# Substitutions in a nanobody directed at a Burkholderia multivorans transcriptional regulator

A surface that mixes charged side chains, small hydrophobic patches and exposed backbone poses a chemical problem: a binder must cover the nonpolar parts while giving the polar groups partners to replace the water they lose. The site considered here, formed by helices and loops of a transcriptional regulator from Burkholderia multivorans, is such a surface. The binder is a nanobody (VHH).

Target sequence: MDILTYLSIRNTPQADFAKALGVSQGLVCQWIKKRRPVAADRCVSIERVTGGAVGRRDLRPDDWHLIWPELAEPAKEGA

Starting nanobody: EVQLLESGGGLVQPGGSLRLSCAASGRPITDYNMAWFRQAPGKERELVSEISRSGRTGYADSVKGRFTISRDNSKNTLYLQMNSLKPEDTAVYYCNALEIIDGVFYHYWGQGTLVTVSS

Computed backbone of the complex, before any changes:
Amino acid sequence: MDILTYLSIRNTPQADFAKALGVSQGLVCQWIKKRRPVAADRCVSIERVTGGAVGRRDLRPDDWHLIWPELAEPAKEGA
Amino acid sequence: EVQLLESGGGLVQPGGSLRLSCAASGRPITDYNMAWFRQAPGKERELVSEISRSGRTGYADSVKGRFTISRDNSKNTLYLQMNSLKPEDTAVYYCNALEIIDGVFYHYWGQGTLVTVSS
């Protein structure tokens, strides 16, 4: 799911989300409005902070397979 | 801190119903934003539903209108009522507790309970 949907479902203020990631609320707002891509290292941090609800594929839908080719591997590797 | 134990998973036919339970110990569930996540084979874990400390609820679009999250604070137990079940609801379901202290997100997880929807 995207960041906005996650914050809505979990009732999490943008300020708490920004603080957990060590970024400004303004940067979170730009990510929500899709005015800039989320940097690869921030994608990993967001995935961890959201407990996996907002994943690297959700944050980088156009190029995640170029950044993390290991995520394209078959499900046979299990969980 | 809090320990979470899910139960109520099983095999059910499409269109059926199931109620999941998450028994908590160590701390009251009212200290946390409580949630259900699920993970299907070969897929990433996804957020299904939340009930906040204040009792506000939220649902993923894929389950809205079919699933109901609730809690019984006297039994320290979280529930997920699942109706109109579909094969795509097949997953291991995880109970999650979230607390935010000084901007740090602390997640606590149960071991999961398997739900299989198949005819």

All structures are computed models, and every binding outcome is a prediction drawn from them, not a measurement. Residues are numbered sequentially along each chain, not by an antibody scheme. Each variant is made from the running best, initially the starting nanobody, and compared with it.

## D102E and F105S

For the D102E/F105S variant, the predicted strength of binding shrinks. In CDR3, F105 lies against target T12, D16, A20 and V49, whereas serine only grazes V49. Binder D102 has a marginal contact with target K19 that glutamate does not sustain. Elsewhere, binder N33 and R56 lose hydrogen bonds to target R10 and N11, respectively, while H107 gains one to the backbone of target G51. Loss of the aromatic ring is the likelier cause, although the substitutions are not tested separately.

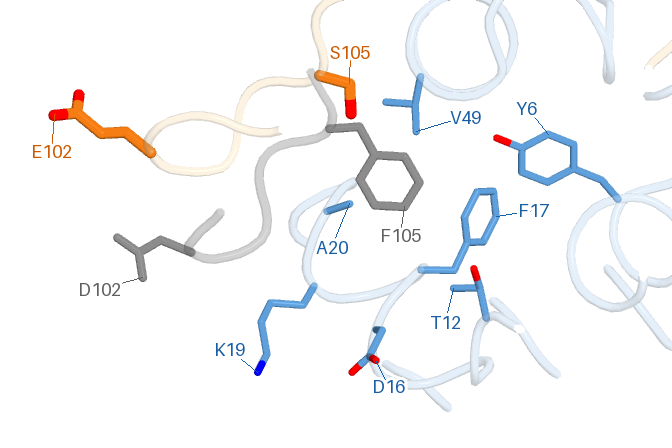
F105S and D102E are shown with old side chains in gray, new ones in orange, and target Y6, T12, D16, F17, K19, A20 and V49 in blue. These views use one predicted model apiece and draw its polar contacts as dashes; a bond that most other predictions lack is treated as absent in the text.

## E50D and Y59I

The binder is altered by E50D and Y59I, both in CDR2. Its modelled grip on the target is thereby greatly tightened. D50 keeps the salt bridge and packing that glutamate makes with target R10, gives up a hydrogen bond to that residue's backbone, and adds packing against target I9. Position 59 only brushes I9, before and after. The shorter acid may fit better beside the arginine, but the credit belongs to the pair, and both are carried forward.

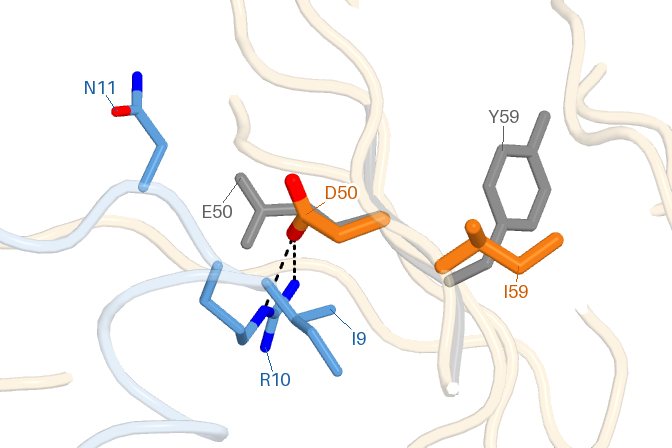
E50D and Y59I are shown with target I9, R10 and N11.

## I100V

With I100V on the binder, predicted binding is down against the running best. I100, in CDR3, rests against target D16. Valine, one carbon shorter, makes no lasting contact, which suggests that reach matters here.

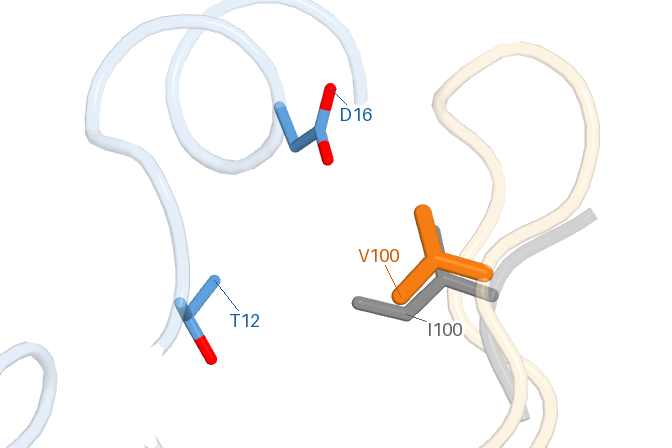
I100V is shown with target T12 and D16.

## G58A

The G58A variant is predicted to show stronger binding than the running best. Glycine at this CDR2 position hardly reaches target I9, whereas alanine packs against it. The added methyl group plausibly fills a small gap beside the hydrophobic side chain. G58A is retained.

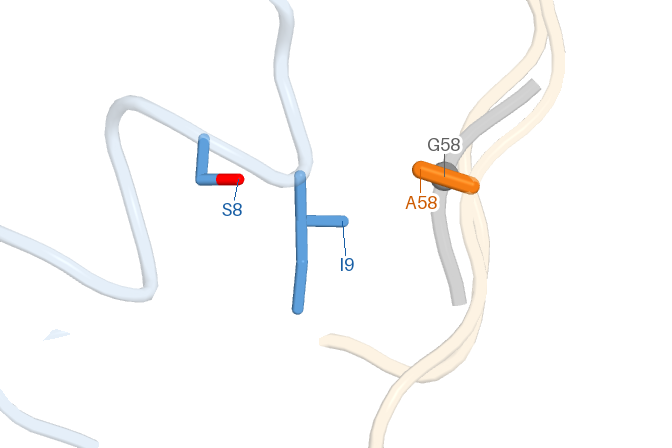
G58A is shown with target S8 and I9.

## A35Q and L98D

For the A35Q/L98D variant, the computed strength of binding falls. In CDR3, L98 packs against target R10, and aspartate replaces that contact with a salt bridge. Position 35, in CDR1, stays at the fringe of R10. Binder N33 trades its hydrogen bonds with R10 for packing, F37 gains contact with target G51 and G52, and E44 stops packing against target R57. Since R10 already pairs with binder D50, another acid may not repay the cost of shedding its water, though the larger glutamine could also contribute.

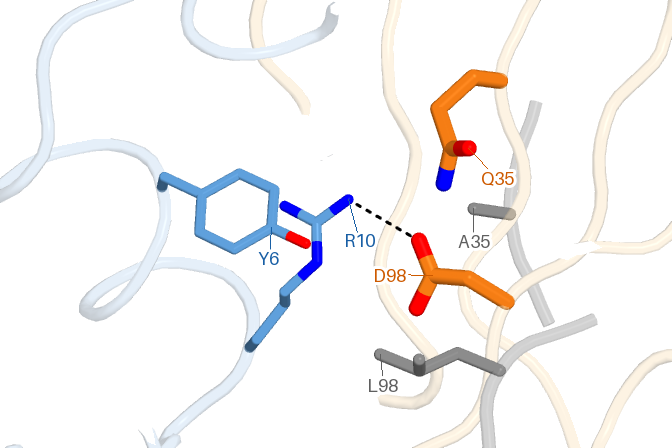
L98D and A35Q are shown with target Y6 and R10.

## S52P

The binder is altered by S52P, and its predicted grip is greatly loosened. S52, in CDR2, lightly touches target N11, while proline has no stable contact. Binder L47 exchanges target Y6 for A53, I100 gains target T12, and F105 loses target D16. These scattered shifts suggest that proline, which restricts the backbone and lacks an amide hydrogen, disturbs how the nanobody sits.

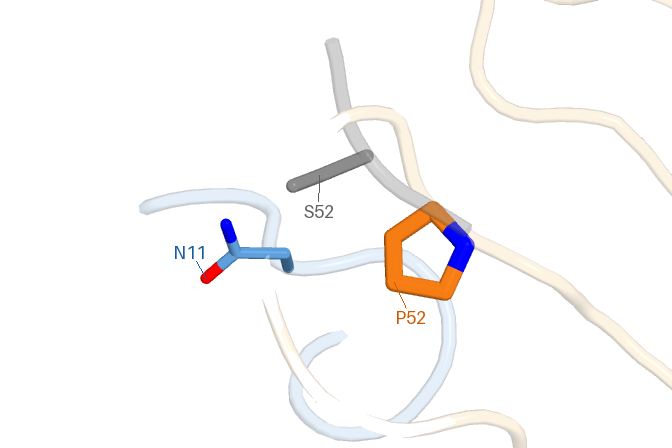
S52P is shown with target N11.

## I59V and L98I

With I59V and L98I on the binder, predicted binding is far down against the running best. Beforehand, I59 in CDR2 skims target I9 and L98 in CDR3 lies against target R10. The variant cannot be placed reliably on the target, so its contacts offer no explanation. Branching nearer the backbone at position 98 may fit poorly, but neither substitution can be singled out.

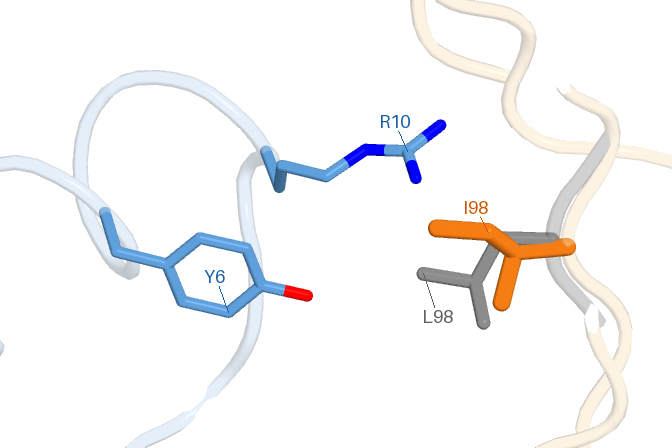
L98I is shown with target Y6 and R10, with the variant superimposed on the earlier design's pose.

## S54D

The S54D variant is expected to bind more strongly than the running best. Neither residue at this CDR2 position makes a persistent target contact, but nearby binder S52 gains a hydrogen bond to target N11. The benefit appears indirect, perhaps through the shape of the loop. S54D is carried forward.

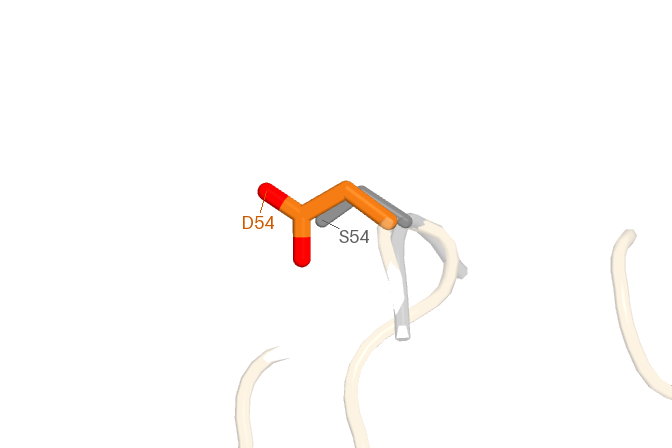
S54D is shown, with no target residue near enough to be drawn.

## N33D

For the N33D variant, the modelled strength of binding shrinks. In CDR1, N33 hydrogen-bonds to target R10 through its own backbone, and its side chain bonds to the R10 backbone. Aspartate keeps only the former, and the bond from binder S52 to target N11 also disappears. A likely reason is that a carboxylate cannot donate a hydrogen bond as an amide can.

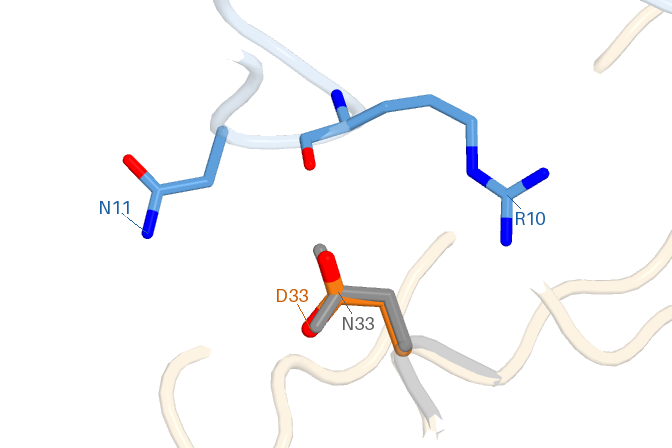
N33D is shown with target R10 and N11.

## S52N

The binder is altered by S52N, which loosens its predicted grip. The serine hydrogen bond to target N11 gives way to a glancing contact. Asparagine is also polar, but its longer side chain probably misses the geometry that the hydroxyl achieves.

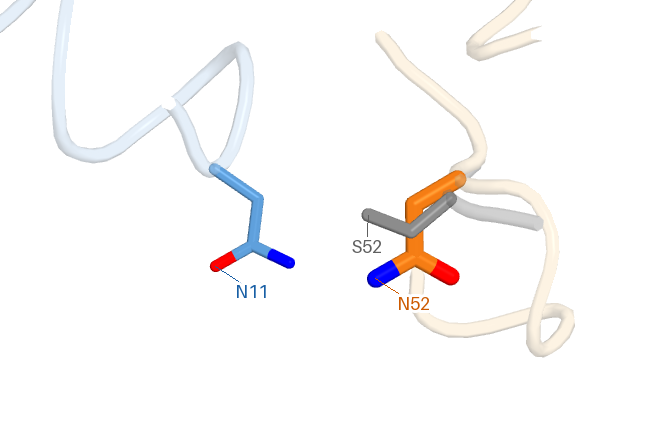
S52N is shown with target N11.

## H107Y

With H107Y on the binder, computed binding is sharply down against the running best. H107, in CDR3, hydrogen-bonds to the backbone of target V49 and rests on target G51. Tyrosine keeps that bond, adds another to target Y6, and packs against V49 instead of G51. The contacts do not readily explain so large a loss, though the bigger ring may suit this loop poorly.

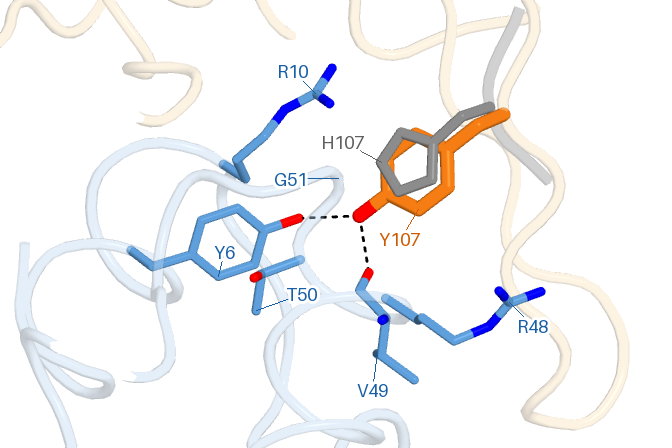
H107Y is shown with target Y6, R10, R48, V49, T50 and G51.

## R56L and I100T

The R56L/I100T variant is expected to show much weaker binding than the running best. R56, in CDR2, both hydrogen-bonds to and packs against target N11, which leucine scarcely reaches. Threonine at CDR3 position 100 loses target D16, as valine does, and the backbone bond between binder G103 and target A20 breaks. Both loops lose contacts, so the cost cannot be assigned to one substitution.

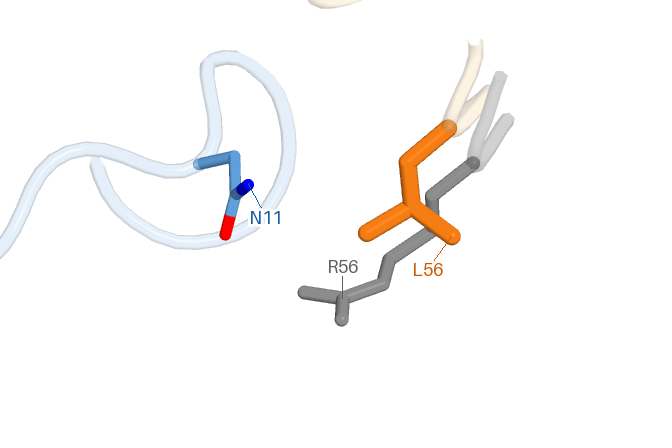
R56L is shown with target N11.

## G103M

For the G103M variant, the predicted strength of binding shrinks greatly. G103, in CDR3, forms a backbone-to-backbone hydrogen bond with target A20. Methionine packs against target D16 and K19, but that bond is lost, as is the contact of binder I100 with D16. A side chain here seems to prevent the close approach that glycine allows.

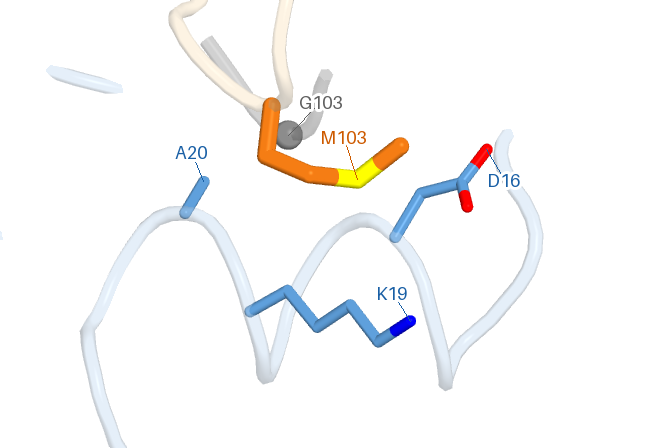
G103M is shown with target D16, K19 and A20.

## S52P in the presence of D54

The binder is again altered by S52P, now with D54 in place. Its modelled grip is greatly loosened. Proline packs against target N11 but cannot supply the serine's hydrogen bond. Because proline also fares badly in the earlier design, which lacks that bond, backbone restriction is a plausible shared cause.

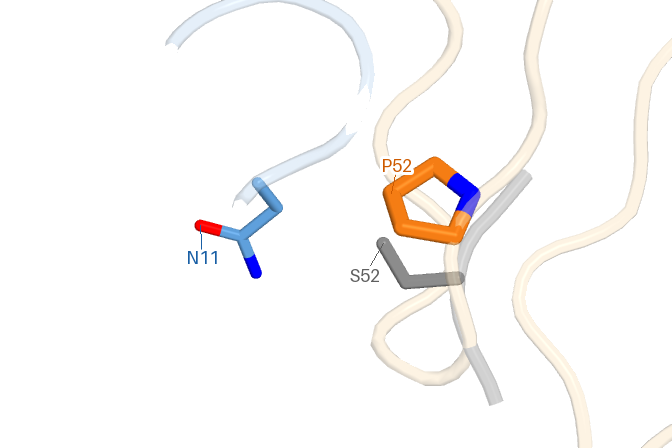
S52P is shown beside target N11.

## D102Q

With D102Q on the binder, predicted binding is about level with the running best. Both residues at this CDR3 position only graze target K19, so the negative charge apparently contributes little. The running best keeps D102.

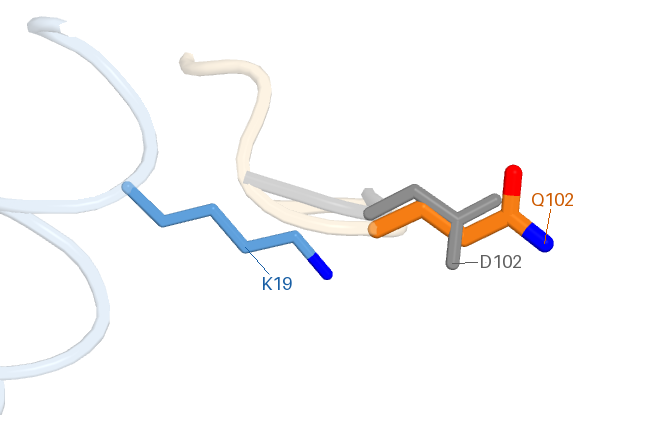
D102Q is shown with target K19.

## G103D

The G103D variant is expected to bind more weakly than the running best. Aspartate packs against target K19 but brings its charge close to that of target D16. The backbone bond to target A20 and the packing of binder I100 against D16 are lost, although binder H107 gains a bond to the backbone of target G51. Methionine causes the same losses, which points to a need for glycine beyond any charge repulsion.

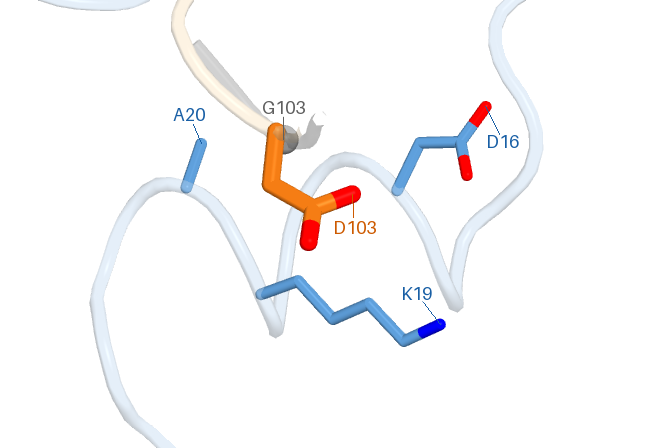
G103D is shown with target D16, K19 and A20.

## The final design: E50D, S54D, G58A and Y59I

The best design overall carries these four CDR2 substitutions. It is predicted to bind far better than the starting nanobody, and its interface is modelled with confidence.

Final sequence: EVQLLESGGGLVQPGGSLRLSCAASGRPITDYNMAWFRQAPGKERELVSDISRDGRTAIADSVKGRFTISRDNSKNTLYLQMNSLKPEDTAVYYCNALEIIDGVFYHYWGQGTLVTVSS

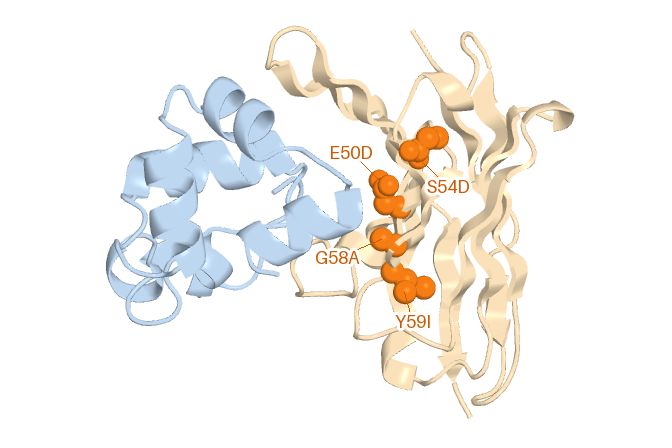
The final complex is shown with the target in pale blue, the binder in pale orange, and side chains that differ from the start as orange spheres.

The predictions favor a binder that surrounds target R10 with complementary partners: a short acid at position 50, neutral amides at 33 and 96, and leucine at 98. Nearby, they favor alanine at 58 against target I9, with serine at 52 and arginine at 56 bonding to target N11 and aspartate at 54 apparently helping indirectly. In CDR3, they favor isoleucine at 100 to reach target D16, glycine at 103 to meet the backbone of target A20, phenylalanine at 105 to cover the adjacent patch, and histidine at 107. Binder position 102 tolerates a neutral amide. Framework residues F37, E44, L47 and W109 also contact the target, but like N96 they are untested.

The changes to avoid in the binder, by these predictions, are proline or asparagine at 52, an acid at 33, a shorter side chain at 100, replacement of glycine at 103, and tyrosine at 107. Paired substitutions also argue, less directly, against giving up R56, L98 or F105. A new salt bridge or hydrogen bond does not ensure better predicted binding when existing packing or backbone contacts are lost along the way.